# Nanobody changes at the surface of a Paenibacillus MPN domain

Target, an MPN domain-containing protein from Paenibacillus (possibly one domain of it): MDAIHMTAQAYRDMVGHCIKEKPMEACGLLSGRDGVAARCWRIRNEEQSPVAFTMDGEELSRALRDMESLGEQLLGLYHSHPSGSPYPSPFDVEHAVFSCSYLIISLRRIRPRVRSFRIAEGTIKEEQILLVSL

Starting nanobody (VHH): ELQLVESGGGLVQAGGSLTVSCAASGFTISDYLMGWSRQAPGKERELVAGILSETLLEYADTVKGRFTISRDNAKNTLYLQMNSLKPEDTAMYYCARLRISGFGLRIAYDYWGQGTQVTVSG

Structure prediction before any mutation:
């Protein structure tokens, strides 16, 4: 059973984005080749809210088109909980539809905590985050 | 102005097939996440299928393997091919722009269509 494989650069970009947007929730996408998430796509949170997010439609569509033209596959979605735990809400689990990893970055403590999940058929399973050098 | 016009609904026997379509005007469908939702009488509207890119398609579990979403960018038209139809697929079908909120695809509240009725008789 799987882990999400990420480059350290994509991981730092994701966490850096979430920190920069505090106290608002941040969101974005992770993509790459051969199952390795190597690129982070920062997407504006059109709600501009500390407790909810909606990915900006135009930025999201552009990111997905660019991802496809680069030959990369969607490997993860992420969002931050600026003041909350790194676990998905029941609402998130009920409405999850993607077959990729779901990452939550909690900024409740000074040191960010990042967890990754697979959600399918109403079942949630936490997975490891494995960083790949370079 | 933005418009989405659904068509192609009708009455079909269980096990049958039907294709519904959605003509868009006022925007280019390939620039957005697009999808189909449905609403049966007395039930909440539910998302059925989404097309996020040319190669990234998502389906509700209840329709996986039976329904296919596609689009014709030259005609600015979205399609839903429905096979192996069941009485529980009876609903008003709407096309919509989609957004990502939480871990899910959501209907954007800016769709304009009246829907097209699909009725599956047992």

The target site includes a helix bearing E58, L60, S61, L64, R65 and E68, a loop spanning F53 to M55, and a largely hydrophobic pocket lined by H79, P88, D92, A96, Y102, I104 and I119, with V97 and F98 nearby. The starting binder meets the helix mainly through CDR1 and CDR2, while CDR3 follows the loop and places F103 in the pocket. Numbering is sequential along each chain.

All structures and binding outcomes here are computed predictions, and none comes from experiment.

## G104Q

G104Q performs about level with the starting design in silico. Glycine hardly reaches the target, whereas glutamine rests against target F91 and H95. Hydrophobic contacts with target L74, F98 and I119 are lost elsewhere, which may cancel the gain. The starting design remains the running best.

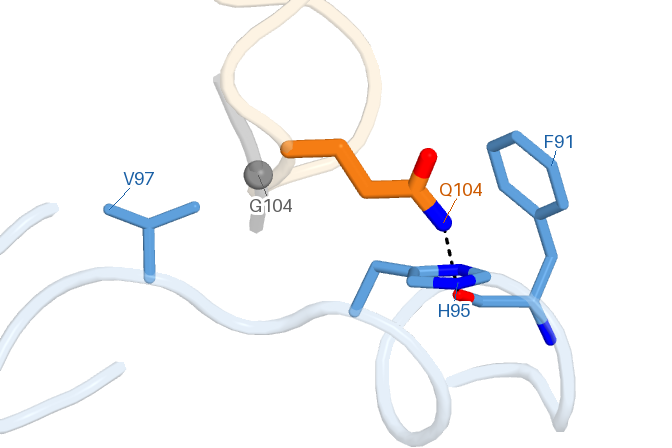
G104Q near target F91, H95 and V97, with the old side chain gray, the new one orange and target residues blue. Dashes in these pictures mark polar contacts in a single prediction; a bond that most other predictions lack is treated as absent in the text.

## D31K, S53N, S101T and R106L

Together, D31K, S53N, S101T and R106L underperform the starting design in silico. The charge reversal at binder position 31 removes a salt bridge to target R65, and L106 cannot keep arginine's hydrogen bond to target H95. T101 preserves serine's hydrogen bonds and N53 adds one to the backbone of target L64, but these apparently do not compensate.

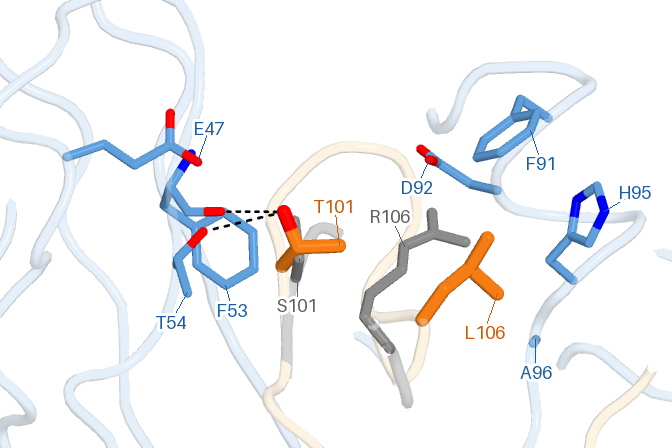
S101T and R106L with target F53, T54, F91 and H95.

## R99T

R99T outperforms the starting design in silico and becomes the running best. Arginine forms a salt bridge with target E46. Threonine gives this up, stays against target T54 and hydrogen-bonds to the backbone of target M55. A short polar side chain probably suits this close approach to the loop, since the mutant gains even as binder D31 loses its salt bridge to target R65.

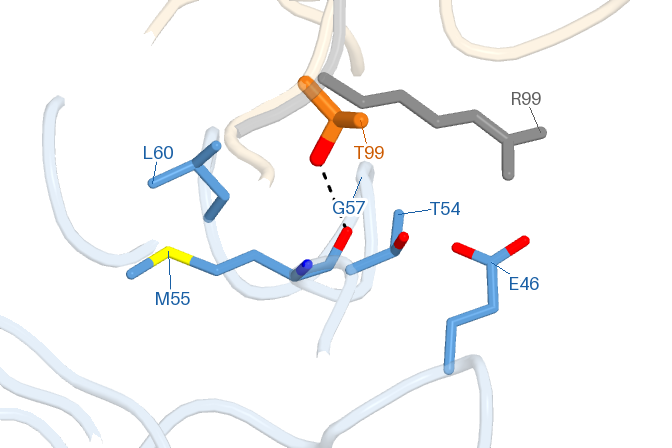
R99T with target E46, T54 and M55.

## Y32H, E58I, T99A and G102I

The mutant carrying Y32H, E58I, T99A and G102I underperforms the running best in silico by a wide margin. A99 lacks the hydroxyl to bond with target M55, and H32 loses tyrosine's contact with target G57. I58 and I102 find target V97 and F53 respectively, but binder S101 loses its bond to the target F53 backbone. Disrupted hydrogen bonding along the loop is a plausible cause.

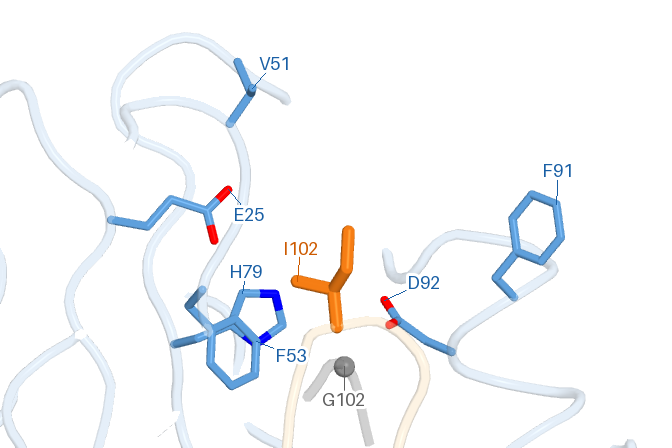
G102I with target F53, H79, F91 and D92.

## S53G

On its own, S53G underperforms the running best in silico. Serine hydrogen-bonds to target E68, which glycine only grazes, and the nearby backbone bond between binder T55 and target E68 also disappears. The hydroxyl, or serine's less flexible backbone, may help hold CDR2 against the helix.

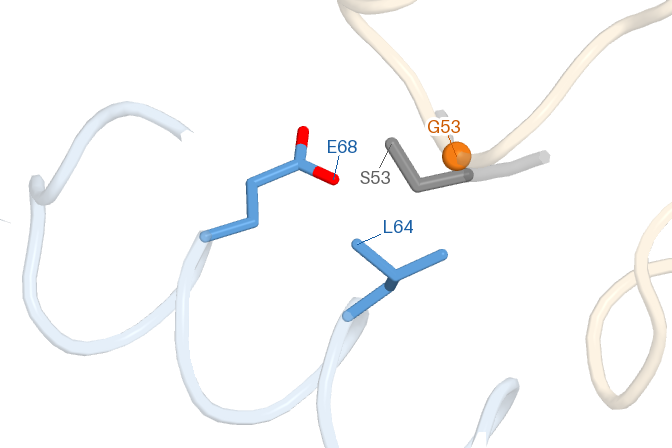
S53G with target L64 and E68.

## E58K, F103Y, G104Q and D110R

Combining E58K, F103Y, G104Q and D110R gives a mutant that outperforms the running best in silico, and all four changes carry forward. Where glutamate made little contact, K58 hydrogen-bonds to the backbone of target V97 and lies against target F98. Y103 stays in the pocket, trades target I104 for A96 and gains a backbone bond to target V97.

Q104 meets target H95, though this change made no clear difference alone, and R110 has no lasting target contact. Better anchoring around target V97 may explain the gain, but no single change can be credited.

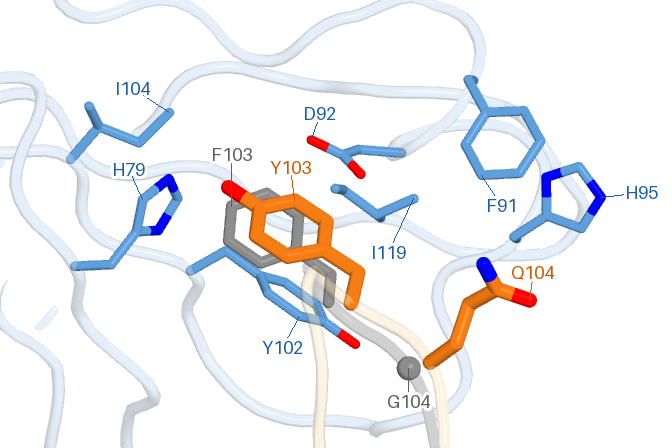
F103Y and G104Q with target H79, D92, H95, Y102 and I119.

## D31H, L33Y and E54Q

With D31H, L33Y and E54Q, the binder heavily underperforms the running best in silico. H31 still touches target R65 but loses the salt bridge. L33 sat against target L60, S61 and L64, which tyrosine scarcely engages, and Q54 loses the backbone bond to target E68. The larger ring at position 33 may fit poorly against the helix.

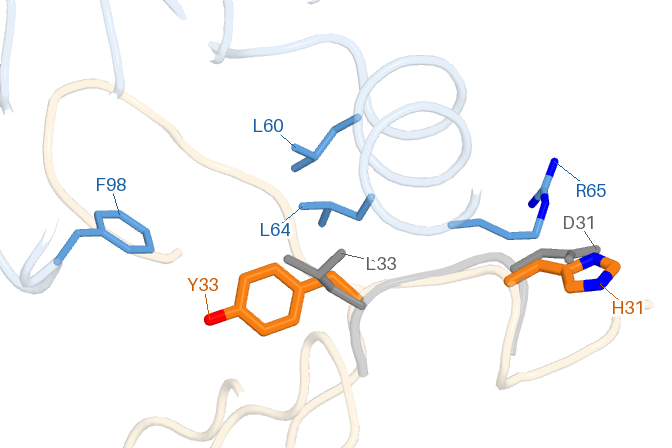
D31H and L33Y with target L60, L64, R65 and F98, the old binder laid onto the new pose.

## S53F, T99Y and L105W

S53F, T99Y and L105W together underperform the running best severely in silico. The mutant has no reliably predicted binding pose, so its contacts cannot explain the result. Each change introduces a large aromatic ring, and one replaces the threonine that bonds to target M55, so crowding is a reasonable guess.

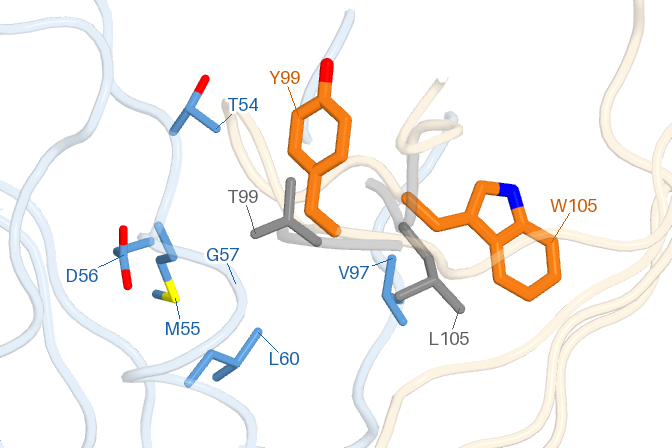
T99Y and L105W with target T54, M55, L60 and V97.

## S30D, L33V and L98I

The S30D, L33V and L98I mutant outperforms the running best in silico and takes its place. D30 keeps serine's backbone bond to target R65, adding a salt bridge to that residue and a backbone bond to target S61. V33 retains target L60 and S61 but no longer reaches L64, while position 98 makes no steady contact before or after. Extra negative charge beside the target arginine is a likely contributor, though it is not tested alone.

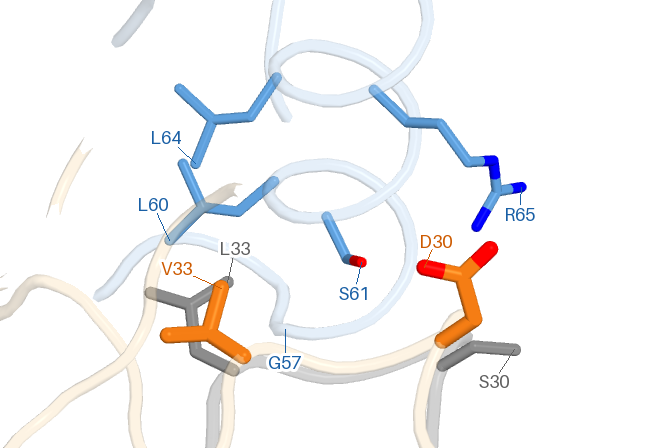
L33V and S30D with target L60, S61, L64 and R65.

## V33L, K58E, T99E and Y103F

In silico, the combination of V33L, K58E, T99E and Y103F greatly underperforms the running best. Binder E58 loses lysine's hold on target V97 and F98. E99 gives up the bond to target M55 and brings a negative charge close to target E46. L33 and F103 keep most of the previous contacts, so the new glutamates are the likelier causes.

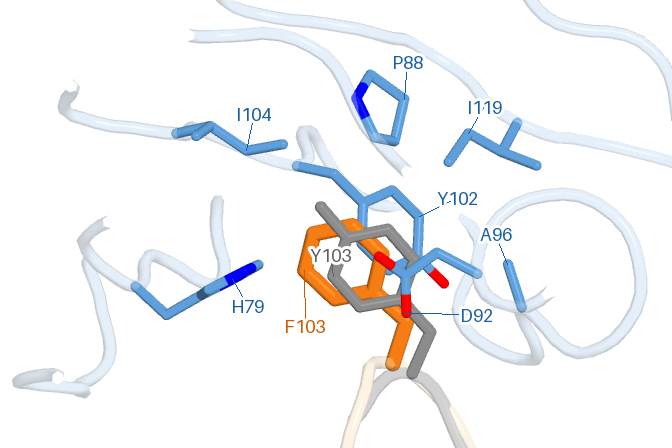
Y103F with target H79, D92, A96, Y102 and I104.

## D30S, Y103L and Q104G

D30S, Y103L and Q104G yield a mutant that underperforms the running best in silico. S30 keeps the backbone bonds but cannot form a salt bridge with target R65. L103 remains in the pocket without reaching target P88 or I119, and G104 largely lets go of target H95. Each change removes contact, and the cost may be shared.

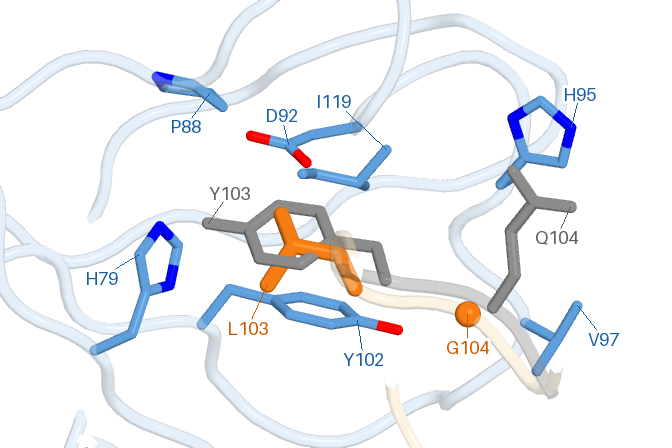
Y103L and Q104G with target H79, P88, H95 and I119.

## D31N, S101M, Y103F and L105M

This mutant, with D31N, S101M, Y103F and L105M, underperforms the running best in silico by a large margin. Neutral N31 loses the salt bridge to target R65, and M101 loses serine's hydrogen bond to target T54. F103 occupies the pocket without the backbone bond to target V97, although M105 adds contact with that valine. The added hydrophobic contact seems a poor exchange for these polar interactions.

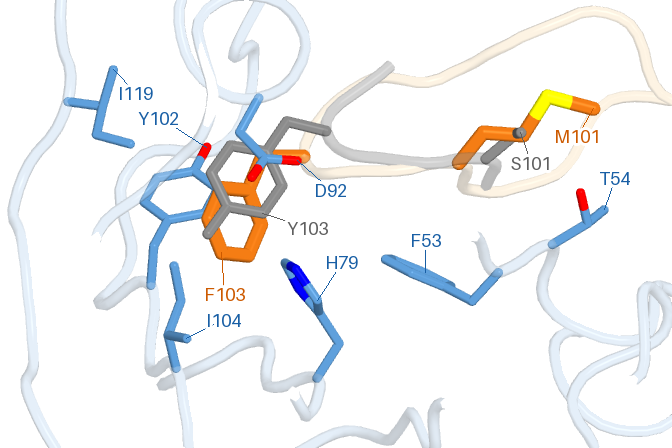
Y103F and S101M with target F53, T54, H79 and Y102.

## D31I, Y103I and R106H

The changes D31I, Y103I and R106H underperform the running best in silico. I31 gives up aspartate's bonds to target S61 and R65, and binder D30 loses its salt bridge too. I103 reaches only target D92 and Y102, suggesting that a short branched side chain underfills the pocket. Position 106 has little or no target contact with either residue.

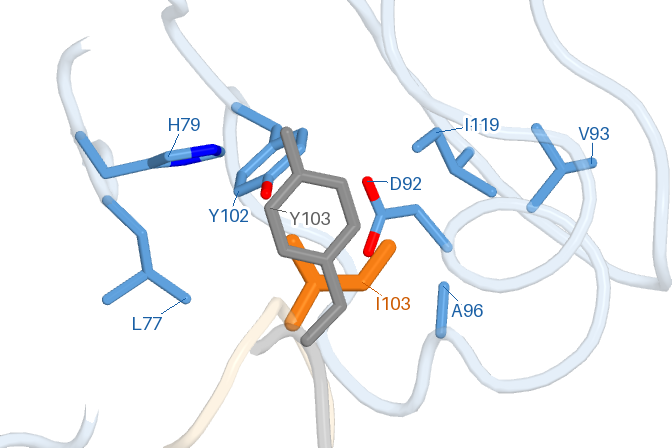
Y103I with target H79, D92, A96, Y102 and I119.

## D31A, S53H, E54Y and Y103S

A binder with D31A, S53H, E54Y and Y103S sharply underperforms the running best in silico. S103 loses all of tyrosine's pocket contacts, and A31 cannot pair with the charge of target R65. H53 gains a hydrogen bond to target E68 as Y54 slips away from it. The vacated pocket probably accounts for much of the drop.

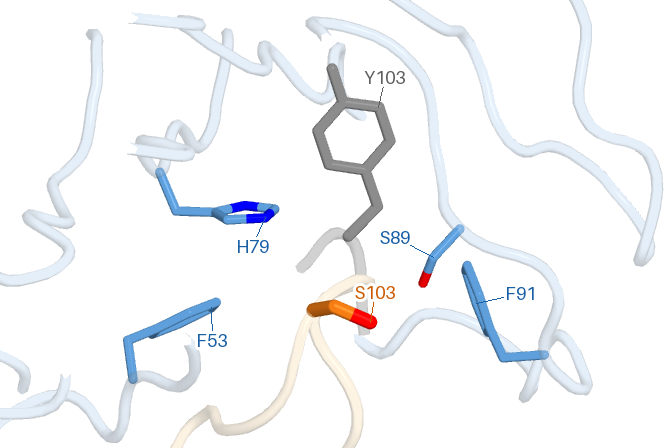
Y103S with target F53, H79, S89 and F91, the old binder laid onto the new pose.

## G102K

The single change G102K underperforms the running best in silico. Glycine bonds backbone to backbone with target F53, and lysine loses that bond while only brushing the surface. Neighboring binder Y103 also loses target P88 and I119. Glycine likely allows a CDR3 shape that serves both the loop and the pocket.

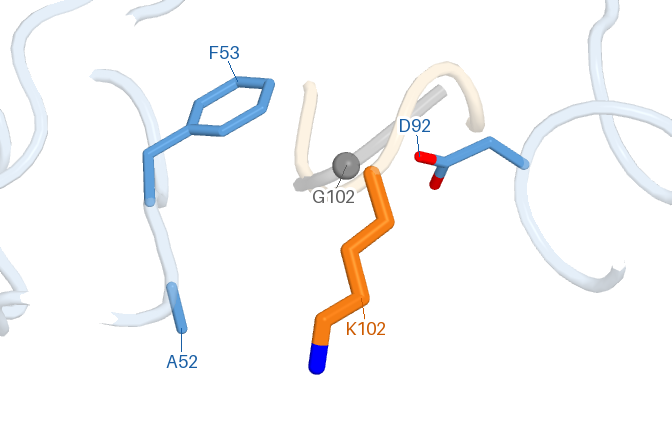
G102K with target A52, F53 and D92.

## E54D, T99Q and Y103F

Taken together, E54D, T99Q and Y103F underperform the running best in silico. D54 gains a backbone bond to target E68 but puts like charges close together. Q99 hydrogen-bonds to target E46 instead of the M55 backbone. F103 keeps tyrosine's pocket contacts and the bond to target V97, so the cost more likely lies at binder positions 54 and 99.

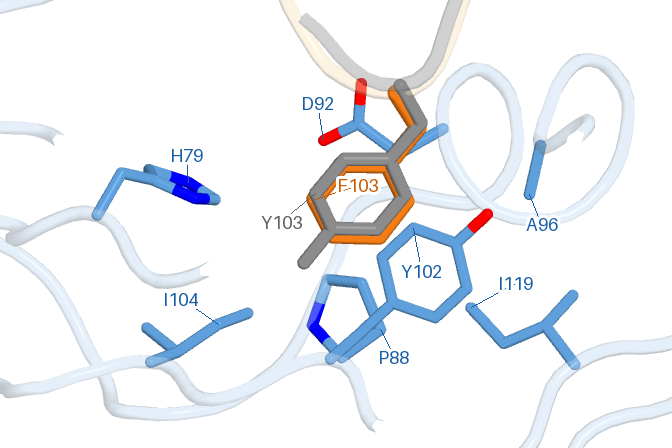
Y103F with target H79, P88, Y102, I104 and I119.

## Y32A, S53D and I100L

The Y32A, S53D and I100L mutant underperforms the running best in silico by far. A32 loses tyrosine's contact with target E58 and its backbone bond to target S61, and binder D30 loses its backbone bonds as well. D53 makes no stable contact, while L100 keeps the bond to target M55 but misses target L60. The pattern suggests a loosened hold on the helix.

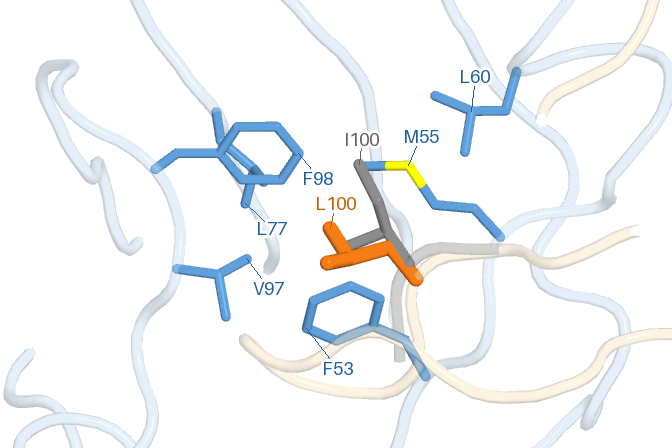
I100L with target M55, L60, L77 and F98.

## The resulting design

The best design overall carries S30D, L33V, E58K, L98I, R99T, F103Y, G104Q and D110R. It far outperforms the starting nanobody in silico, and its interface is predicted with confidence.

Final sequence: ELQLVESGGGLVQAGGSLTVSCAASGFTIDDYVMGWSRQAPGKERELVAGILSETLLKYADTVKGRFTISRDNAKNTLYLQMNSLKPEDTAMYYCARITISGYQLRIAYRYWGQGTQVTVSG

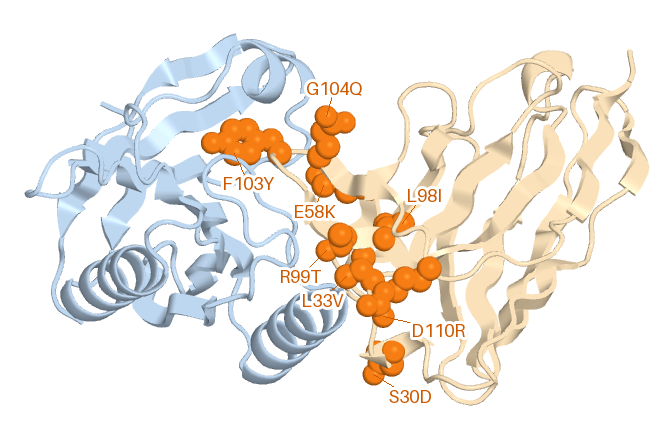
The whole final complex, with the target pale blue, the binder pale orange and side chains that differ from the start as orange spheres.

## What this target wants from a binder

At the helix, the predictions favor acidic binder residues D30 and D31 beside target R65, supported by aromatic Y32 and a compact aliphatic residue at 33. In CDR2 they favor serine over glycine at 53, and K58 reaching target V97 and F98.

Along the target loop, they favor close hydrogen bonding, much of it to backbone. This comes from short, polar T99 and S101, hydrophobic I100 and glycine at 102. The pocket is best served by an aromatic ring at binder position 103, where tyrosine is retained but never compared with phenylalanine in isolation.

The predictions disfavor removing the CDR1 acids, shrinking residue 103, adding a side chain at 102, putting long or bulky residues at 99, and bringing acids too close to target E46 or E68. Single changes support the preferences at binder positions 53, 99 and 102. The rest are inferred from combined changes and are less certain.